The target was a polyketide cyclase from Hyphomicrobiales. Its site was a largely nonpolar surface assembled from helical, strand and loop residues, with several glycines and a few charged side chains among them.

Target sequence: MSQRIIETTIEIAAPVETVWRALVDFPSYPQWSRFILSIDGEARRGAPLAVRLDDGGGGVMLMRPRIVAFDEAVELRWRGVVGARFLFTGEHSFRLEPLSETVTRFAQKEAFGGMLVPLFWKRLDTHTRRAFHSFNSALRERAEALAPAG

The starting design was a minibinder of 93 residues: SKIEKKLFKQLDELIEEAKKGKGKKKVAAKALFVIKKAAEEGVDEKELKKKIKDLVRALVKGHPREADFEELVKKGNLMQLMMAVLQAIDILN

Predicted structure:
């Protein structure tokens, strides 16, 4: 019930398939992403992941979510519980929408749940939103570099 | 303040319990409640962070992932430190 959401969008000058390839190429993340430092695990529905995050505060957080949606060129979504579901949960989604053959709308969303979330909400809202904008820009740069000319 | 001293004393007792090595998961859960109340009461954040670091170190001492938790806590802010307690609950028996 007490779910808090942070969502951002950006347009990327690349075909949706190109953006998707960059998004799901987990081994490449350390080369271009400063928010999601690394993702270890298989890029498939149901896969457990080890995700290292830098929240902008100088520390690294290790999360172990599971992929709950893996819809080719449409959505990557994972869900994690820390401690217990009533304490802290996060559901992270990346959604792609082709606006044309060469332009993609990319949305990144996190839904926070659990009784500890309100305590941290001001910090979560501020820092996560900044990290999302940074991630979105880095993904755009990566995907546009991979896009075919023209 | 009087409530601050009480909450810090409760945390110190839980840290000592964690060092004894039994019931660590239950100790971590109790400590999380005390930490939440301490944060809500606006206690000295520097001292609170120090106690949370001591707690996490005691909880994970001897665990195969001990070094991972040391990296999490040594420069952590309050949120990161509370998340480390939560993550310790996930790996403790």
């Amino acid at each position: 019930m007490s779910q808090r959401i942070i969502e951002t969008t950006i347009e990327i000058a690349a075909p949706v398939e190109t953006v998707w390839r960059a998004l799901v190429d987990f081994p490449s993340y350390p080369q271009w992403s400063r928010f999601i430092l690394s993702i270890d695990g298989e890029a498939r529905r149901g896969a457990p992941l080890a995700v290292r995050l830098d929240d902008g505060g100088g520390g690294v957080m290790l999360m172990r979510p599971r992929i709950v949606a893996f819809d080719e060129a449409v959505e990557l979504r994972w869900r994690g519980v820390v401690g217990a579901r009533f304490l802290f949960t996060g559901e992270h989604s990346f959604r792609l929408e082709p606006l044309s053959e060469t332009v993609t709308r990319f949305a990144q969303k996190e839904a926070f749940g659990g009784m500890l979330v309100p305590l941290f909400w001001k910090r979560l809202d501020t820092h996560t939103r900044r990290a999302f904008h940074s991630f979105n820009s880095a993904l755009r740069e990566r995907a546009e570099a991979l896009a075919p000319a023209g | 303040s009087k409530i601050e001293k009480k909450l810090f004393k409760q945390l110190d007792e839980l840290i000592e319990e964690a060092k004894k090595g039994k019931g660590k998961k239950k100790v971590a859960a109790k400590a999380l409640f005390v930490i939440k109340k301490a944060a809500e009461e606006g206690v000295d954040e520097k001292e609170l962070k120090k106690k949370i670091k001591d707690l996490v170190r005691a909880l994970v001492k001897g665990h195969p992932r001990e070094a991972d938790f040391e990296e999490l806590v040594k420069k952590g802010n309050l949120m990161q430190l509370m998340m480390a307690v939560l993550q310790a609950i996930d790996i403790l028996n």

The binder met the site mainly through its fifth helix, from Met79 to Asp90, while its second helix touched the target's Met115, Leu116 and Leu119. Every structure and outcome described here reflects a computed view of the interface, and none was measured in a laboratory.

The first mutant, N77W, was predicted to bind about as strongly as the starting design, which remained the running best. Asn77, in a binder loop, had rested against the target's Arg123. The tryptophan mutant could not be placed reliably, so its contacts offered no explanation for the tie.

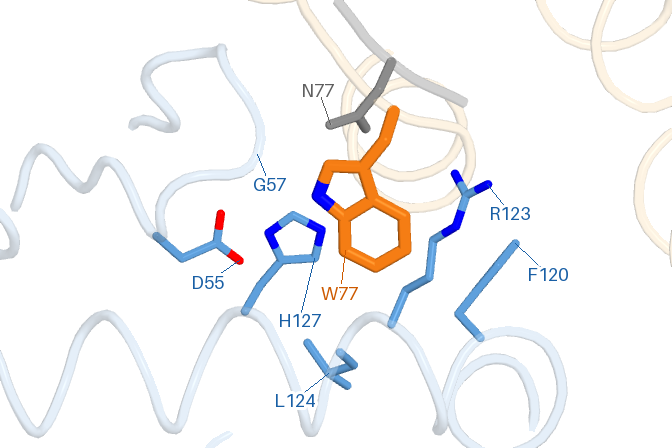
N77W is shown with target Asp55, Gly57, Phe120, Arg123, Leu124 and His127, with the old side chain gray, the new one orange and target residues blue. Dashes in these pictures mark polar contacts in a single prediction; a bond that most other predictions lack is treated as absent in the text.

For M79F, in the fifth helix, the result was a gain in predicted binding. Methionine had lain against the target's Phe120, Arg123 and Leu124. Phenylalanine kept these partners and also reached Met61 and Phe88, while binder Gln80 gained a hydrogen bond to the backbone of target Gly59. The broad, rigid ring probably filled the nonpolar space between helix and strands more completely. M79F was carried forward.

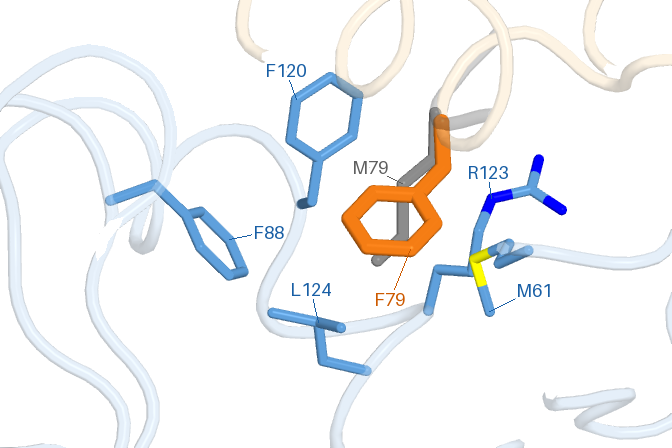
M79F is shown among target Met61, Phe88, Phe120, Arg123 and Leu124.

The double mutant R65F and L86K fell far short of the running best in the predictions. Binder Arg65, in a loop, had been near the similarly charged target Arg64, and Leu86, in the fifth helix, had nestled among target Val82, Gly83, Leu87, Phe88 and Leu116. No dependable arrangement emerged for the mutant. A charge in that greasy patch was the likelier cause, although the pair did not separate the replacements.

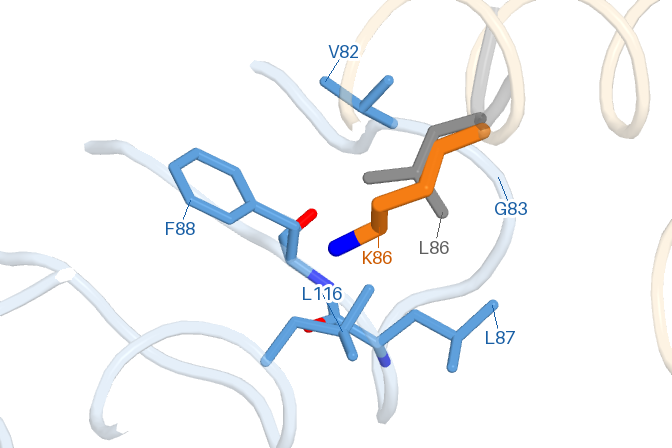
L86K is laid onto the earlier design's pose, beside target Val82, Gly83, Leu87, Phe88 and Leu116.

When L86E was applied alone, computed binding dropped steeply. The leucine's nonpolar contacts again gave way to an uncertain pose. With both a positive and a negative residue faring badly here, the probable difficulty was the cost of stripping water from a charge of either sign.

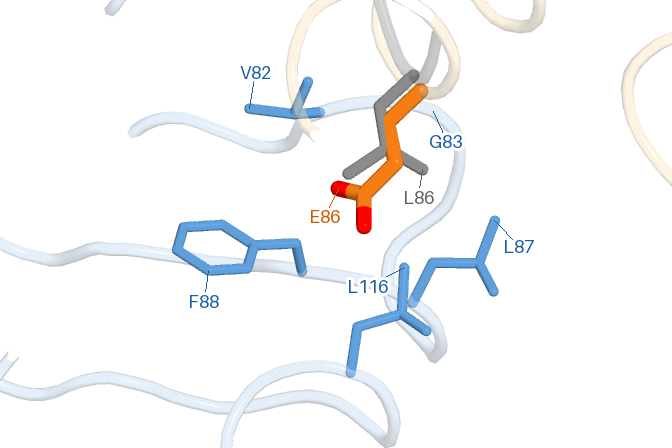
L86E is superimposed on the earlier pose, with target Val82, Gly83, Leu87, Phe88 and Leu116.

The A29F mutant was predicted to bind more strongly than the running best. Alanine at this point on the second helix had made no lasting contact, whereas phenylalanine reached the target's Ala84, Phe86 and Leu87. The larger side chain appeared to extend the interface over a hydrophobic loop, and A29F was kept alongside M79F.

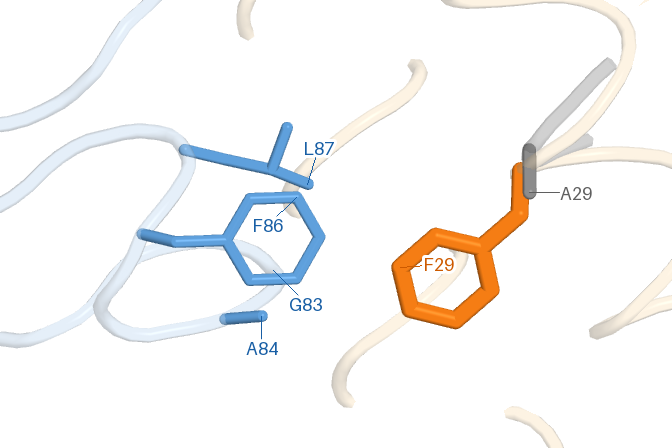
A29F is shown with target Gly83, Ala84, Phe86 and Leu87.

For F33V and A39Y together, both in the second helix, the modelled result was parity, and neither was retained. Valine gave up the contact that Phe33 had made with target Met115, and tyrosine touched target Leu119 just as alanine had. Binder Lys36 shifted from target Leu116 to Leu119. The replacements may each have mattered little, or their effects may have cancelled.

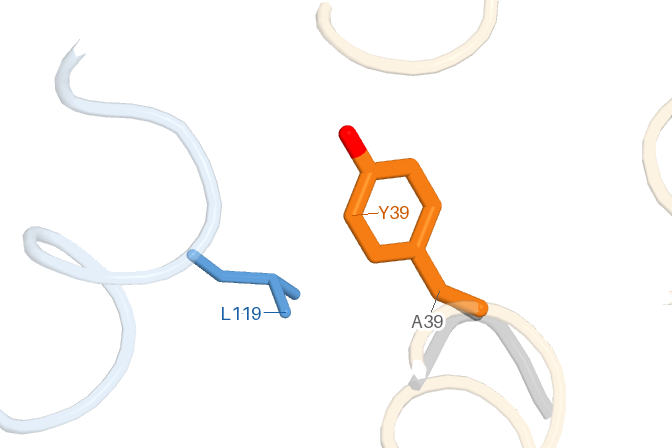
A39Y is shown beside target Leu119.

D90I, in the fifth helix, ranked far below the running best in predicted binding. Aspartate had formed a hydrogen bond to the backbone of target Gly83, which the isoleucine side chain could not do, and it leaned on target Val82 instead. Binder Phe79 and Met83 both lost touch with target Phe88, and Met83 also with Met63, although binder Gln80 gained a hydrogen bond to the target's Gly57 backbone. The aspartate's bond may therefore have held the helix in register for packing elsewhere.

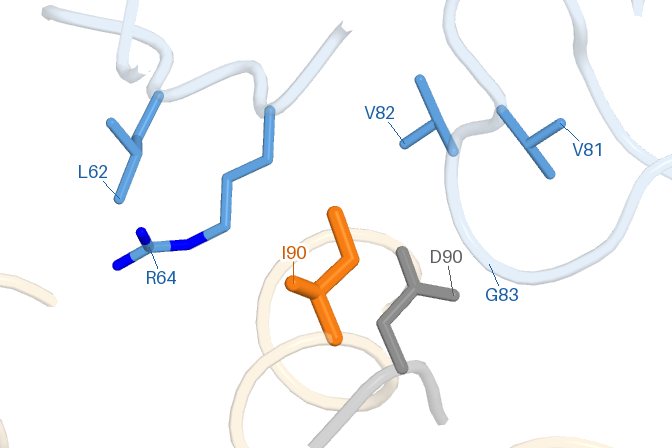
D90I is shown with target Leu62, Arg64, Val81, Val82 and Gly83.

With Q80W, on the same helix, expected binding stayed flat. The hydrogen bond to the target backbone moved from Gly59 to Gly57, and the indole lay across Gly59, Val60 and Met61. Binder Leu78 and Met83 also picked up target Phe120 and Met61, respectively. The added contacts brought no evident advantage, and glutamine stayed.

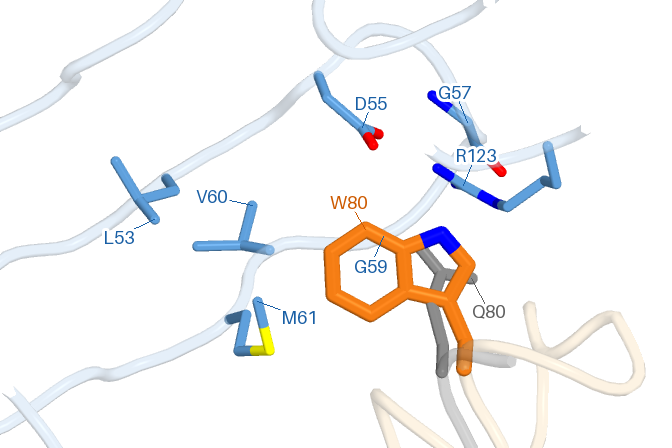
Q80W is shown with target Leu53, Asp55, Gly57, Gly59, Val60, Met61 and Arg123.

The F79Y mutant was computed to bind about as well as the running best. Tyrosine met the same target residues as phenylalanine, namely Met61, Phe88, Phe120, Arg123 and Leu124. This suggested that the aromatic ring did the work and the hydroxyl was merely tolerated. Phe79 remained in place.

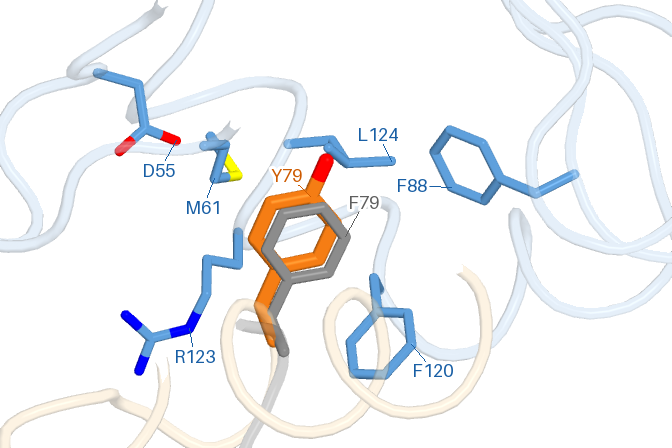
F79Y is shown among target Asp55, Met61, Phe88, Phe120, Arg123 and Leu124.

Combining K36P with D90I gave a large loss in predicted binding. Lys36, in the binder's second helix, had lain along target Met115 and Leu116, and Asp90 had bonded to the target's Gly83 backbone. The mutant had no trustworthy pose. Proline tends to disrupt a helix, but D90I had been very damaging alone, so the proline's share could not be judged.

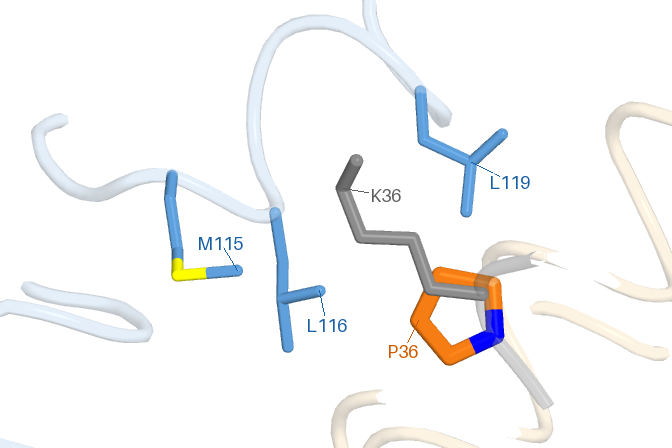
K36P is laid onto the earlier design's pose, near target Met115, Leu116 and Leu119.

R65D roughly matched the running best in the calculations and was not adopted. It removed the binder's positive charge from the vicinity of target Arg64, but the aspartate found no stable partner. Repulsion between these loop residues was probably minor, as it often is where water can screen the charges.

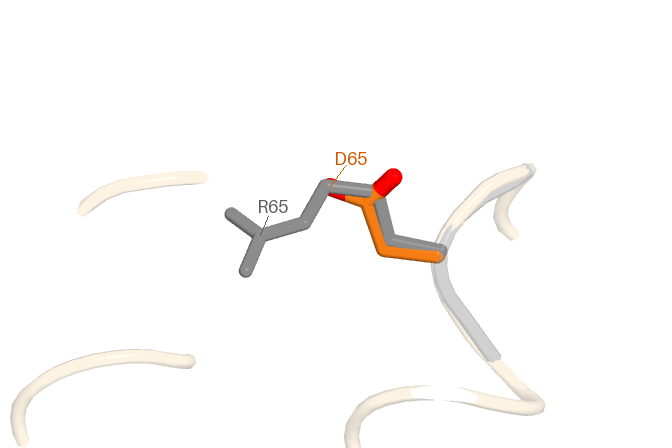
R65D is shown with the old binder laid onto the new pose and no target residue near enough to draw.

When M83N was introduced, predicted binding fell sharply. Met83, in the middle of the binder's fifth helix, had fitted against the target's strand residues Met63, Val82 and Phe88, and the mutant could not be positioned with any certainty. Asparagine is shorter and polar, and presumably neither filled that space nor found partners for its amide.

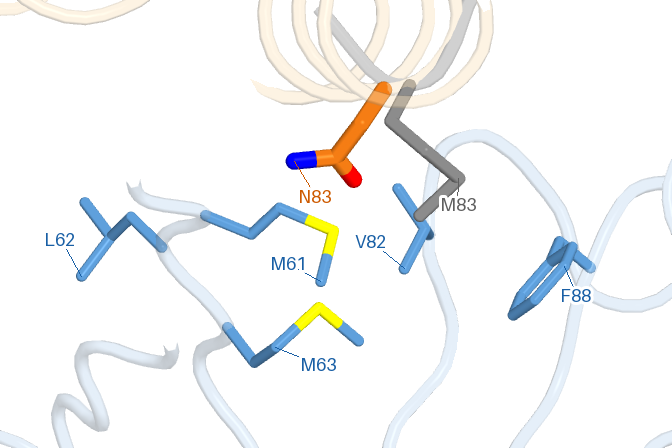
M83N is shown with target Met61, Leu62, Met63, Val82 and Phe88.

The L32V mutant was predicted to bind far more strongly, and it became the running best. Leucine, in the second helix, had touched target Leu87, while the smaller valine touched both Leu87 and Leu116. Elsewhere, binder Met83 lost target Met63, and binder Leu86 lost target Gly83 and Phe88. A compact side chain may have let the helix settle more comfortably, but the contacts alone did not account for so large a gain.

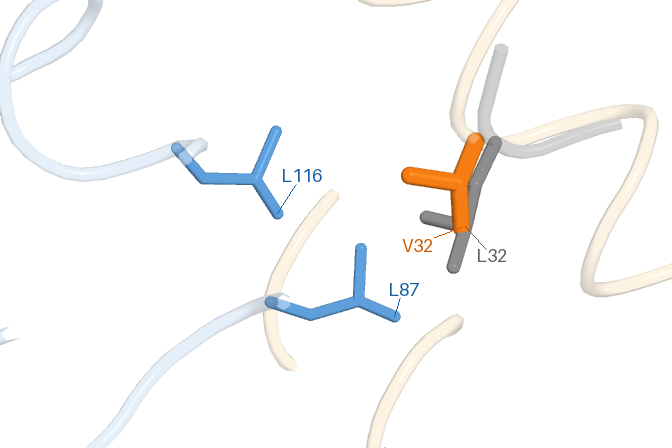
L32V is shown beside target Leu87 and Leu116.

For L72M, in the fourth helix, the computed outcome was a tie. Leucine had only grazed target Val60, whereas methionine rested on Met61 and Leu62. Binder Asp68 also reached target Leu62, and binder Glu71 met target Val60 and formed a salt bridge with Arg52. The cost of ordering flexible side chains may have offset these additions, and leucine was kept.

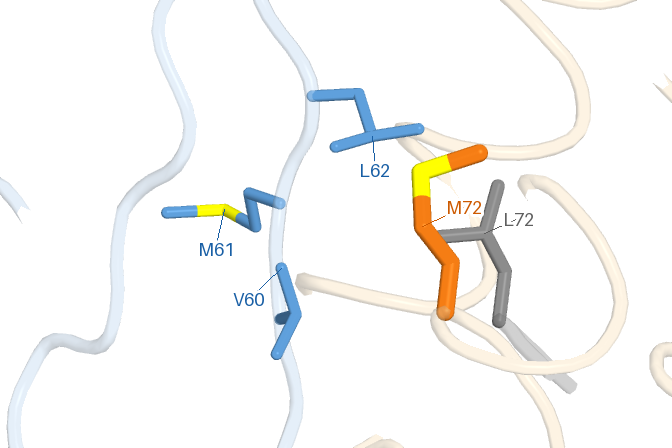
L72M is shown with target Val60, Met61 and Leu62.

V32W trailed the running best by a wide margin in predicted binding. Tryptophan still touched target Leu87 and Leu116, but on the same binder helix Phe29 lost target Ala84 and Ala39 lost target Leu119. A hydrogen bond gained between binder Gln80 and target Asp55 did not compensate. The bulky ring probably wedged the second helix outward, consistent with valine's advantage over leucine.

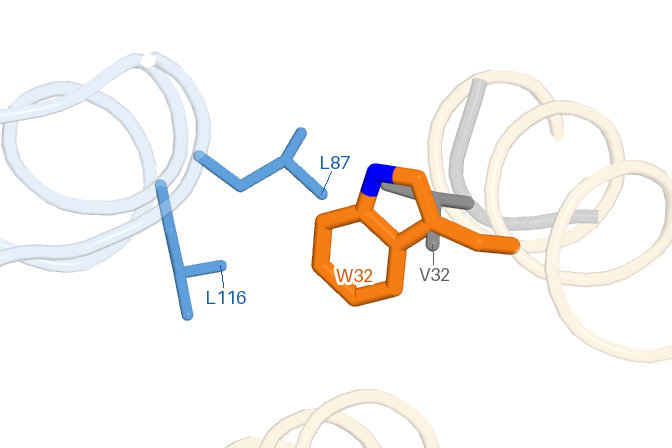
V32W is shown next to target Leu87 and Leu116.

When A39I and Q87M were applied together, modelled binding went up, and both were kept. In the second helix, isoleucine preserved alanine's contact with target Leu119 and added Phe120. In the fifth, methionine exchanged glutamine's hydrogen bond to the backbone of target Leu62 for packing against that residue. Binder Leu72 also gained target Gly59 and Met61, and binder Lys75 gained Gly58. Broader nonpolar contact was a plausible reason, though neither replacement could be credited alone.

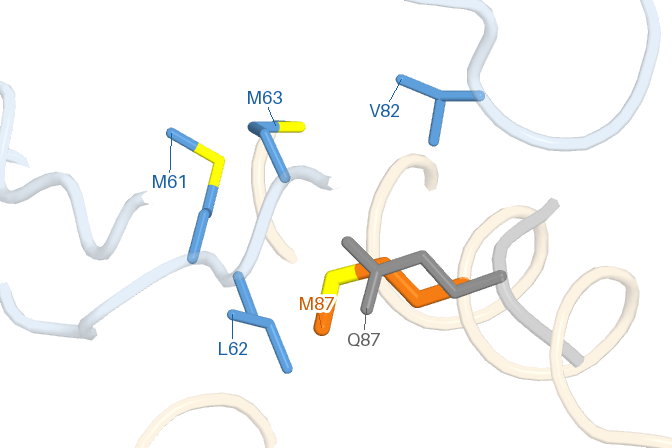
Q87M is shown with target Met61, Leu62, Met63 and Val82.

That mutant was the best design overall. It carried A29F, L32V, A39I, M79F and Q87M, had a confidently modelled interface, and was predicted to bind far better than the starting design.

Final sequence: SKIEKKLFKQLDELIEEAKKGKGKKKVAFKAVFVIKKAIEEGVDEKELKKKIKDLVRALVKGHPREADFEELVKKGNLFQLMMAVLMAIDILN

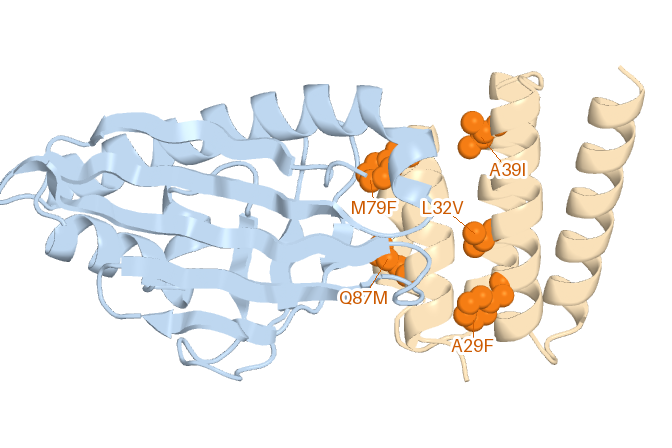
The whole final complex is shown with the target pale blue, the binder pale orange and the side chains that differ from the start as orange spheres.

Against this target, the predictions favored a broad hydrophobic face built from the binder's second and fifth helices. On the fifth, they favored an aromatic ring at position 79, either phenylalanine or tyrosine, to span the target's helical and strand residues, and nonpolar side chains such as Met83 and Leu86 around target Val82. On the second, they favored phenylalanine at 29 against the target loop bearing Phe86, and a compact valine at 32 beside target Leu116. Isoleucine at 39 and methionine at 87 were favored as a pair. The polar contact with the clearest support was the hydrogen bond from binder Asp90 to the backbone of target Gly83.

The predictions argued against a charge at binder position 86, a short polar residue at 83, a bulky ring at 32, and trading the hydrogen bond at 90 for nonpolar contact. They were indifferent to charge reversal at 65 and to the extra contacts of methionine at 72 or tryptophan at 80, which suggested that fit within the nonpolar patch mattered more than added contact around it.